# A nanobody against a heparinase II/III-like domain protein

The target is a heparinase II/III-like C-terminal domain-containing protein from Caulobacteraceae, possibly just one domain of it.

Target sequence: MAIRFHLAPNVRATIARDQRSVLIQGPTTPAWWLRNDAAEVAIEHSVHYEDGLPRQTSQVVLRARAPAGAGARIRWKLAQVPPQA

Starting nanobody: QVQLQESGGGLVQAGGSLRLSCAASGSISRILEIGWYRQAPGKEREFVAGILLRIITVYADSVKGRFTISRDNDTVYLQMNSLKPEDTAVYYCAAAVKNLYDYGLESLYWGQGTQVTVSS

Co-folded model of the target and the binder:
Amino acid sequence: MAIRFHLAPNVRATIARDQRSVLIQGPTTPAWWLRNDAAEVAIEHSVHYEDGLPRQTSQVVLRARAPAGAGARIRWKLAQVPPQA
Amino acid sequence: QVQLQESGGGLVQAGGSLRLSCAASGSISRILEIGWYRQAPGKEREFVAGILLRIITVYADSVKGRFTISRDNDTVYLQMNSLKPEDTAVYYCAAAVKNLYDYGLESLYWGQGTQVTVSS
Repeated sequence: MAIRFHLAPNVRATIARDQRSVLIQGPTTPAWWLRNDAAEVAIEHSVHYEDGLPRQTSQVVLRARAPAGAGARIRWKLAQVPPQA
Repeated sequence: QVQLQESGGGLVQAGGSLRLSCAASGSISRILEIGWYRQAPGKEREFVAGILLRIITVYADSVKGRFTISRDNDTVYLQMNSLKPEDTAVYYCAAAVKNLYDYGLESLYWGQGTQVTVSS
């Protein structure tokens, strides 16, 4: 079981040292943490379609430990990184 | 407050397509994410697809490659292609808004749901 977060072009994702939280940053937006309880977190290749044209980008992949069955799930939330002084 | 209104559900043959709409109104500038969940009889509600921060699209594995989420102004669409009987469920639009409490906690807002039935 996996959840795939397809990033728009120029959006960066960085896995934190805890190998779980993911920092997501756009070029003009505040940074956000993708907090989650996934068993595995990875950054993989992706394609984003804009105006009918494909753009190369990345995706964040959250994987569950158990195979798909009734009750398997991954929880996640967004938390804004506090602005710096 | 956010108000969500779904439309576009119905009965369709397997292999067919439907396009769901979710019209959002109210304090929509606070929406962190908006998307779709579904619930089949006797099962737990499960995530289907979402748009986060206007810059991230998310899909459950079971719908990847068949469903496409998009947004046009205050309306979010779910294009559902190659529908299967196992896609039969009530589809809910849901939105999470920015929370002013610690850790950025938020409440989900839910629409009323729209039935999708896929016959073989």

Numbering runs sequentially along each chain, without an antibody scheme. Every structure and binding effect here is computed rather than measured.

The starting binder rests mainly on CDR2. Its I55 and T57 form backbone hydrogen bonds with target A8 and H6, while L52, L53, I56 and V58 cover a hydrophobic surface comprising target F5, L7, I24, W32, W76 and L78. In CDR1, binder L32 meets target W32, and binder E33 meets target W76. Each trial is compared with the baseline, the best design so far.

## The tip of CDR2

Trial 1, I56→L, underperforms in silico. The binder's isoleucine nestles against target F5, L7 and I24, whereas the leucine variant has no reliable pose. The two are isomers, so shape appears to matter beyond hydrophobicity.

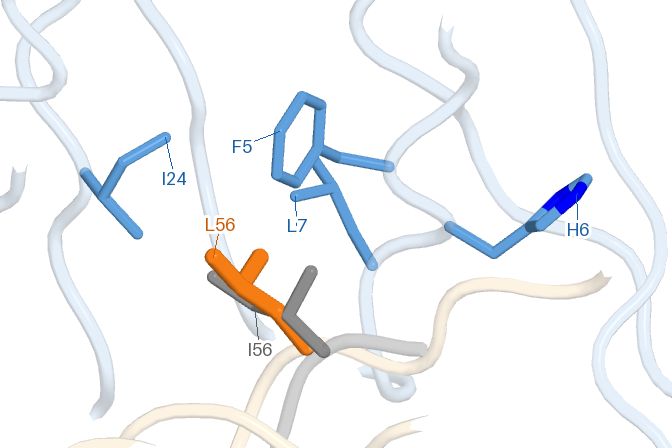
I56→L beside target F5, L7 and I24, with the old side chain gray, the new one orange and target residues blue. Only one of the repeated predictions is pictured each time, with dashes for its possible hydrogen bonds; only those that persist from model to model count as bonds in the text.

In trial 2, I56→D is predicted to destabilize the complex. No dependable pose emerges, plausibly because a carboxylate is costly to bury among those nonpolar side chains.

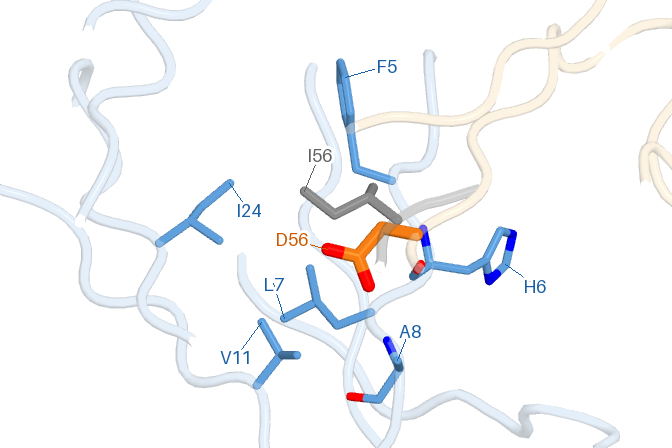
I56→D laid onto the earlier pose, near target F5, L7 and I24.

Trial 3, L53→M + I55→Y + L105→W, underperforms in silico. Binder L53 normally touches target W32 and L78, I55 leans on target V11, and L105 has no steady partner. The variant's placement is uncertain, and no single change can be blamed.

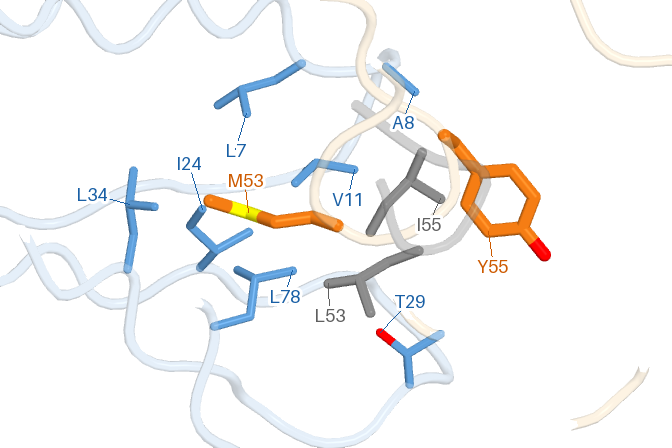
L53→M and I55→Y laid onto the earlier pose, near target A8, V11 and L78.

With I56→Y, trial 4 is predicted to destabilize the complex. Docking is again uncertain, suggesting that a large ring fits the space beside target F5, L7 and I24 poorly.

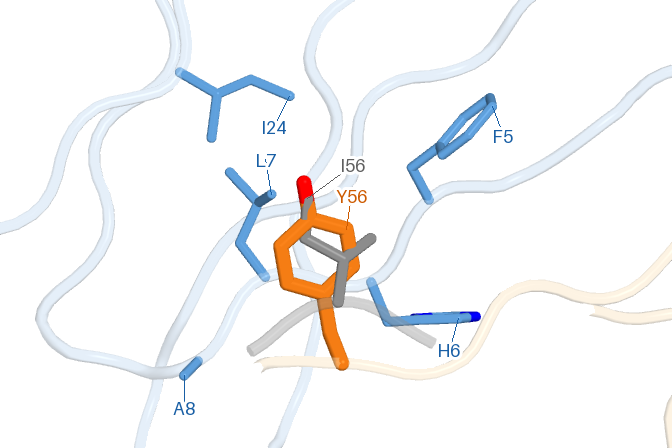
I56→Y with target F5, L7 and I24.

## Around target F5 and W76

Trial 5, I28→T + E33→F + L52→M, outperforms the baseline in silico, and all three changes carry forward. Binder position 28 still has no steady contact, and M52 keeps leucine's partners, target F5, W76 and L78. Binder F33 meets target W76 as glutamate did. An aromatic ring may suit that indole better than a charge, although this change is not isolated.

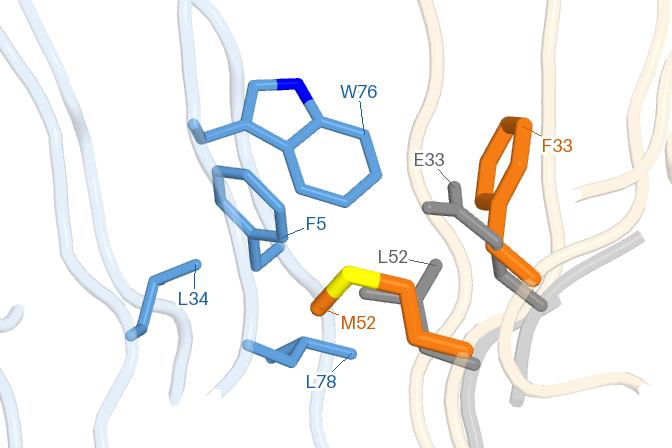
L52→M and E33→F with target F5, W76 and L78.

Trial 6, V58→H + Y101→W + Y103→L, underperforms by a wide margin in silico, with no trustworthy pose. In the baseline, binder V58 touches target F5, Y101 grazes target K77, and Y103 lacks a steady contact. Histidine may crowd F5, but the CDR3 changes could contribute too.

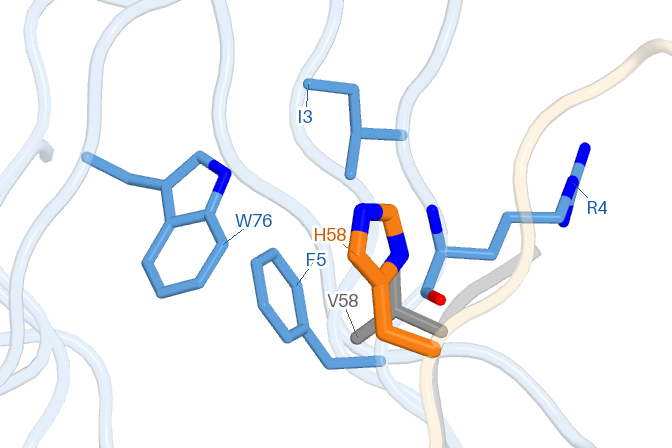
V58→H with target I3, F5 and W76.

V58→W alone, in trial 7, is predicted to destabilize the complex severely. The pose is again unresolved. Since histidine and tryptophan are both larger than valine, room beside target F5 seems limited.

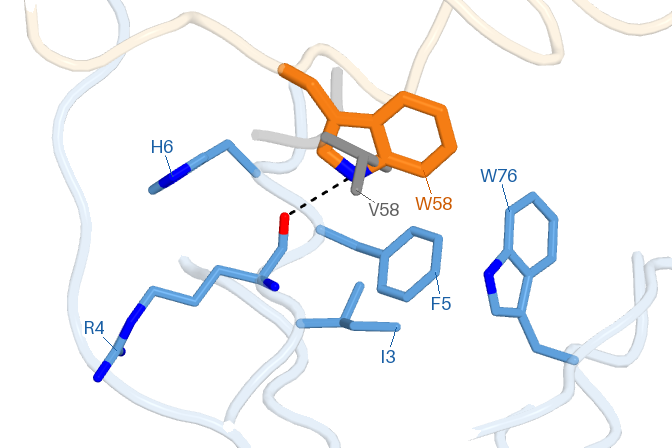
V58→W with target I3, F5 and W76.

## The CDR2 strand and neighboring loops

In trial 8, I56→S greatly underperforms in silico and yields no convincing pose. Small, polar serine probably cannot fill the space against target F5, L7 and I24.

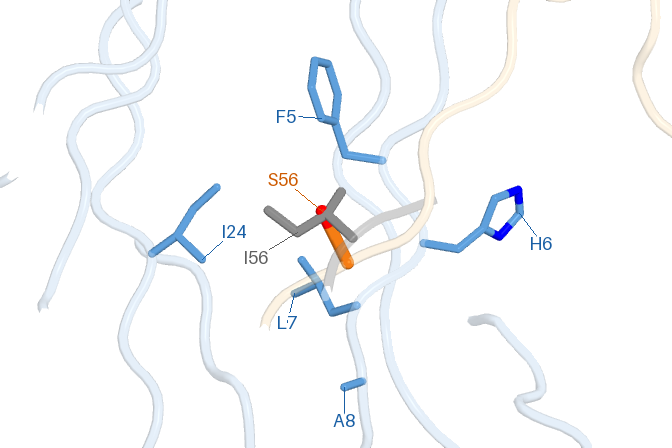
I56→S with target F5, L7 and I24.

Trial 9, I55→T + Y59→P + Y101→D, is predicted to be strongly destabilizing, and the binder cannot be placed reliably. The changes remove nonpolar surface beside target V11, the ring against target H6, and the tyrosine near target K77. Proline also lacks an amide hydrogen and could disrupt the strand.

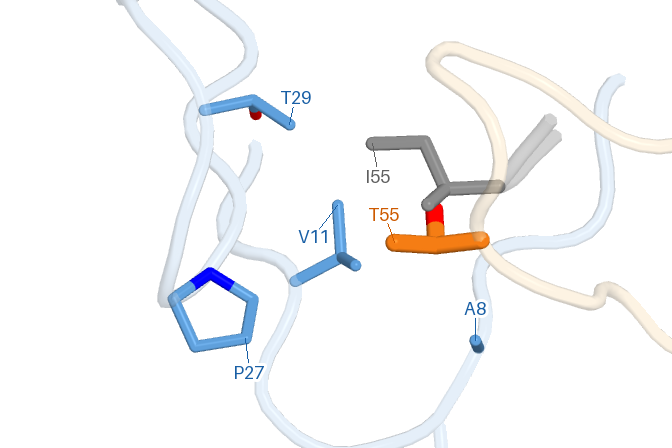
I55→T with target A8, V11 and T29.

L32→R + I55→L + Y103→G, in trial 10, substantially underperforms in silico. Binder position 32 becomes charged beside target W32, position 55 changes shape beside target V11, and CDR3 gains a flexible glycine. Without a credible pose, their effects remain inseparable.

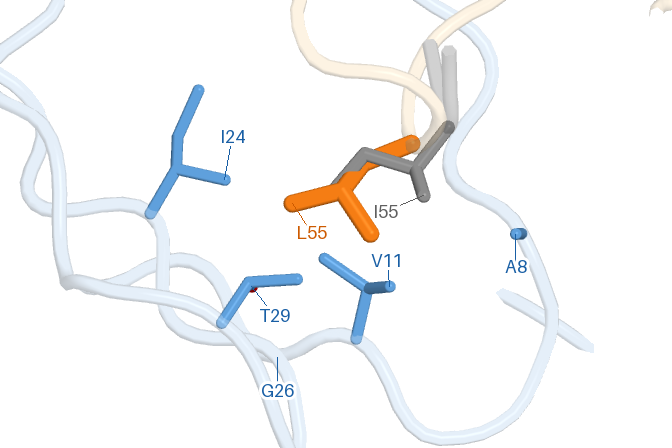
I55→L with target A8, V11 and I24.

Trial 11, L32→Q + F33→P + I55→G, is predicted to destabilize the complex greatly. Binder Q32 and P33 lose hold of target W32 and W76, and G55 keeps the backbone bond to target A8 but leaves V11. The pose shifts: binder F47 reaches target W76, Y101 reaches target W32, and D61 pairs backbones with target A2. These gains apparently cannot replace the lost hydrophobic packing.

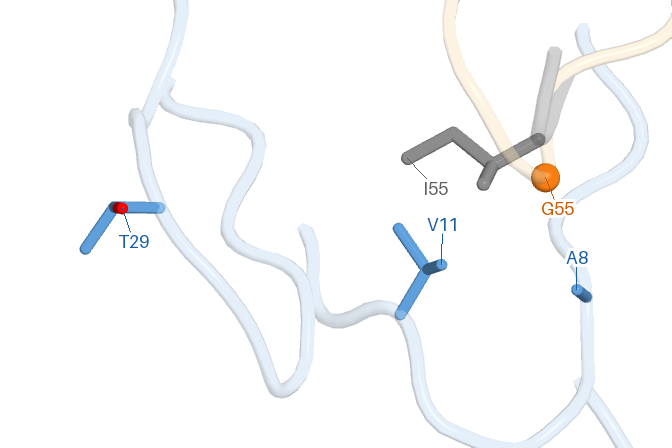
I55→G with target A8, V11 and T29.

## The surface around target L78

Trial 12, A96→Q, is predicted to stabilize the complex and enters the baseline. Alanine in this CDR3 position makes no steady contact, whereas glutamine lies against target K77 and hydrogen-bonds to the backbone of target L78. Its length and amide group probably explain the gain. Binder F47 also picks up target I3 and W76, and D61 pairs backbones with target A2.

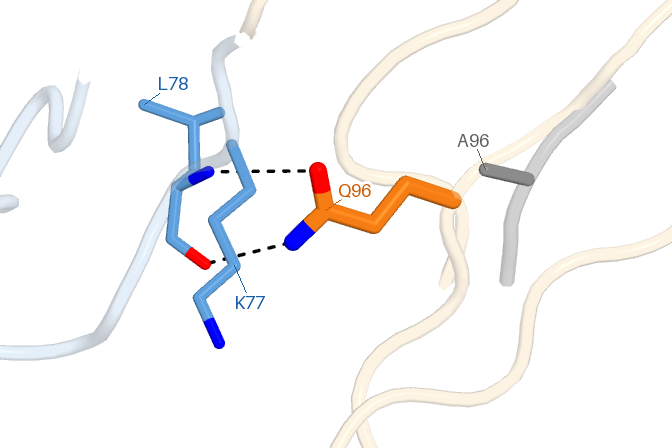
A96→Q with target K77 and L78.

In trial 13, L32→V + M52→L + V58→A outperforms the baseline in silico and replaces it. Binder V32 touches target W32 and L78, as leucine does in the preceding model. The restored L52 trades target L34 for W76 while keeping F5 and L78. Binder A58 still reaches target F5, and Y103 gains target P82. Smaller side chains may allow closer seating, but the credit belongs to the set.

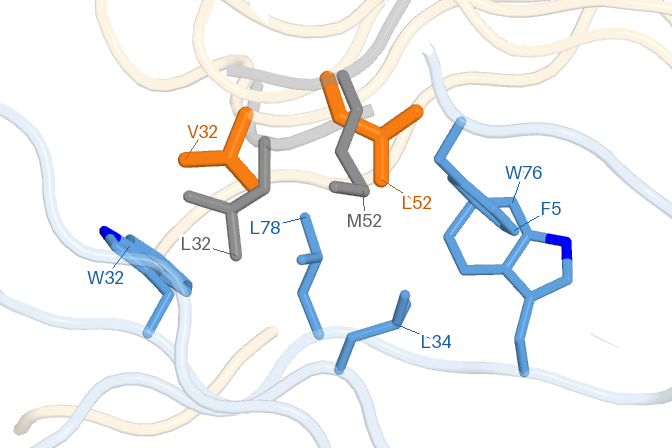
M52→L and L32→V with target F5, W32, W76 and L78.

Trial 14, I56→L + Y59→Q + Q96→Y, underperforms in silico. Binder L56 loses target I24, and Q59 keeps a backbone bond to target R4 but loses H6. Binder Y96 rests against target L78, which Q96 only brushes in this baseline. Binder F33 gains target L78, L53 loses target W32, and L52 leaves F5 and W76 for W32. The new contacts seem not to repay the disturbed CDR2 fit.

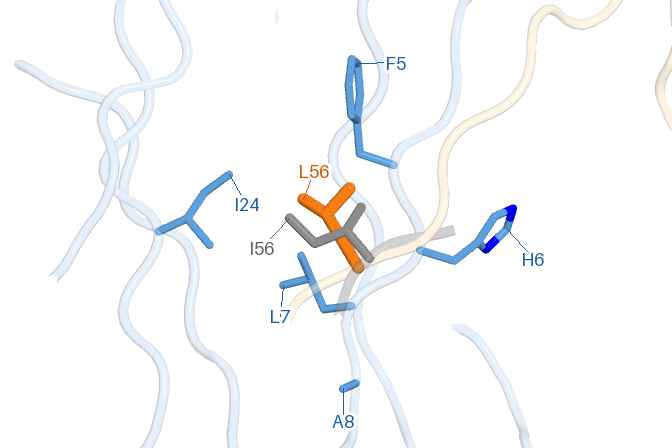
I56→L with target F5, L7 and I24.

## The aromatic patch and strand edge

F33→Y + L53→R + A58→V, in trial 15, is predicted to destabilize the complex sharply. It adds a hydroxyl near target W76, a charge near target W32 and L78, and bulk near target F5. No reliable pose shows which matters most.

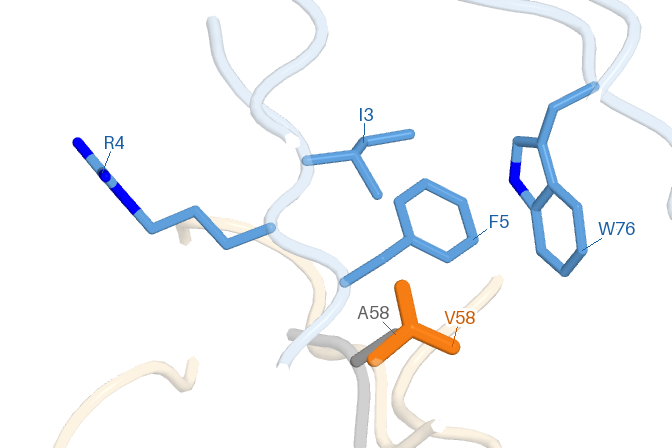
A58→V with target I3, F5 and W76.

Trial 16, L52→I + L53→R + Y59→F, underperforms in silico. Binder I52 retains target F5, W76 and L78, but R53 keeps only target W32 and loses L78. Binder F59 holds the backbone bond to target R4 while losing H6. Either loss could explain the result.

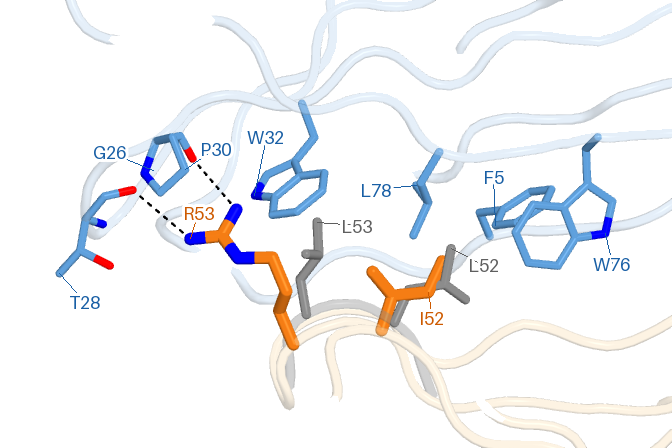
L52→I and L53→R with target F5, W32, W76 and L78.

In trial 17, I56→D + T57→E + Y59→W falls far below the baseline in silico, with no settled pose. Aspartate, already unfavorable alone, returns to the hydrophobic site. The other changes add charge and bulk where the binder's backbone pairs with target H6 and R4, possibly compounding the harm.

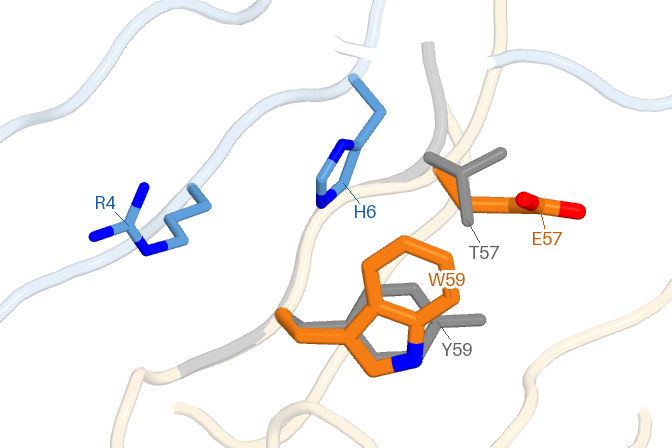
Y59→W and T57→E laid onto the earlier pose, beside target R4 and H6.

Trial 18, V32→M + L53→V + Q96→M, is predicted to destabilize the complex. Binder M32 keeps target W32 and L78, but the shorter V53 loses L78. Binder M96 touches target W76, and K98 gains a hydrogen bond to target Q80. As in trial 16, losing position 53's contact with L78 may contribute.

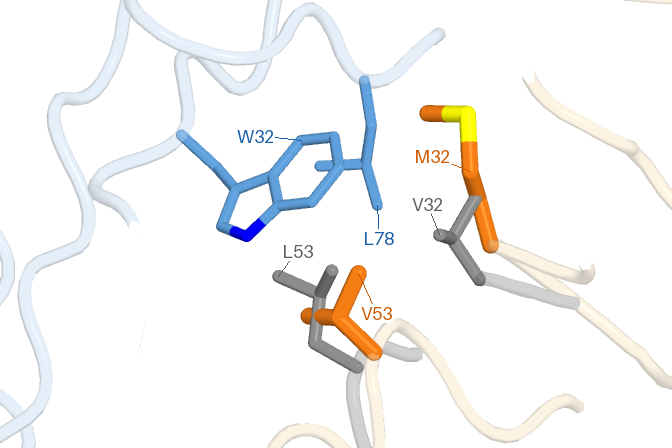
L53→V and V32→M with target W32 and L78.

## What the target wants

The best design comes from trial 13. It carries I28→T + L32→V + E33→F + V58→A + A96→Q and far outperforms the start in silico.

Final sequence: QVQLQESGGGLVQAGGSLRLSCAASGSTSRIVFIGWYRQAPGKEREFVAGILLRIITAYADSVKGRFTISRDNDTVYLQMNSLKPEDTAVYYCAAQVKNLYDYGLESLYWGQGTQVTVSS

Its interface is confidently modelled. Around the CDR2 core, binder E44 and D61 form salt bridges with target R73 and R4, L105 touches target W32 and L78, and Y103 lies along target Q80, P82 and P83.

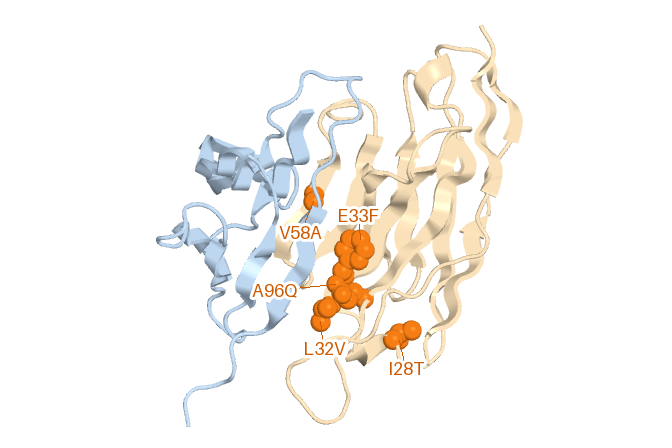
The final complex, with the target pale blue, the binder pale orange and side chains that differ from the start as orange spheres.

The predictions favor a CDR2 whose backbone at positions 55, 57 and 59 pairs with target A8, H6 and R4. The clearest side-chain preference is isoleucine at binder position 56, against target F5, L7 and I24, where leucine, aspartate, tyrosine and serine each fare worse. Position 58 appears to need a small residue beside target F5, and glutamine improves on alanine at 96, near target L78.

Combined changes give softer support for binder V32, F33, L52 and L53 over the patch of target W32, W76 and L78, for I55 against target V11, and for Y59 against target H6. The predictions argue against charge in the hydrophobic core, bulk at position 58, proline in the pairing strand, and trading central packing for contacts elsewhere.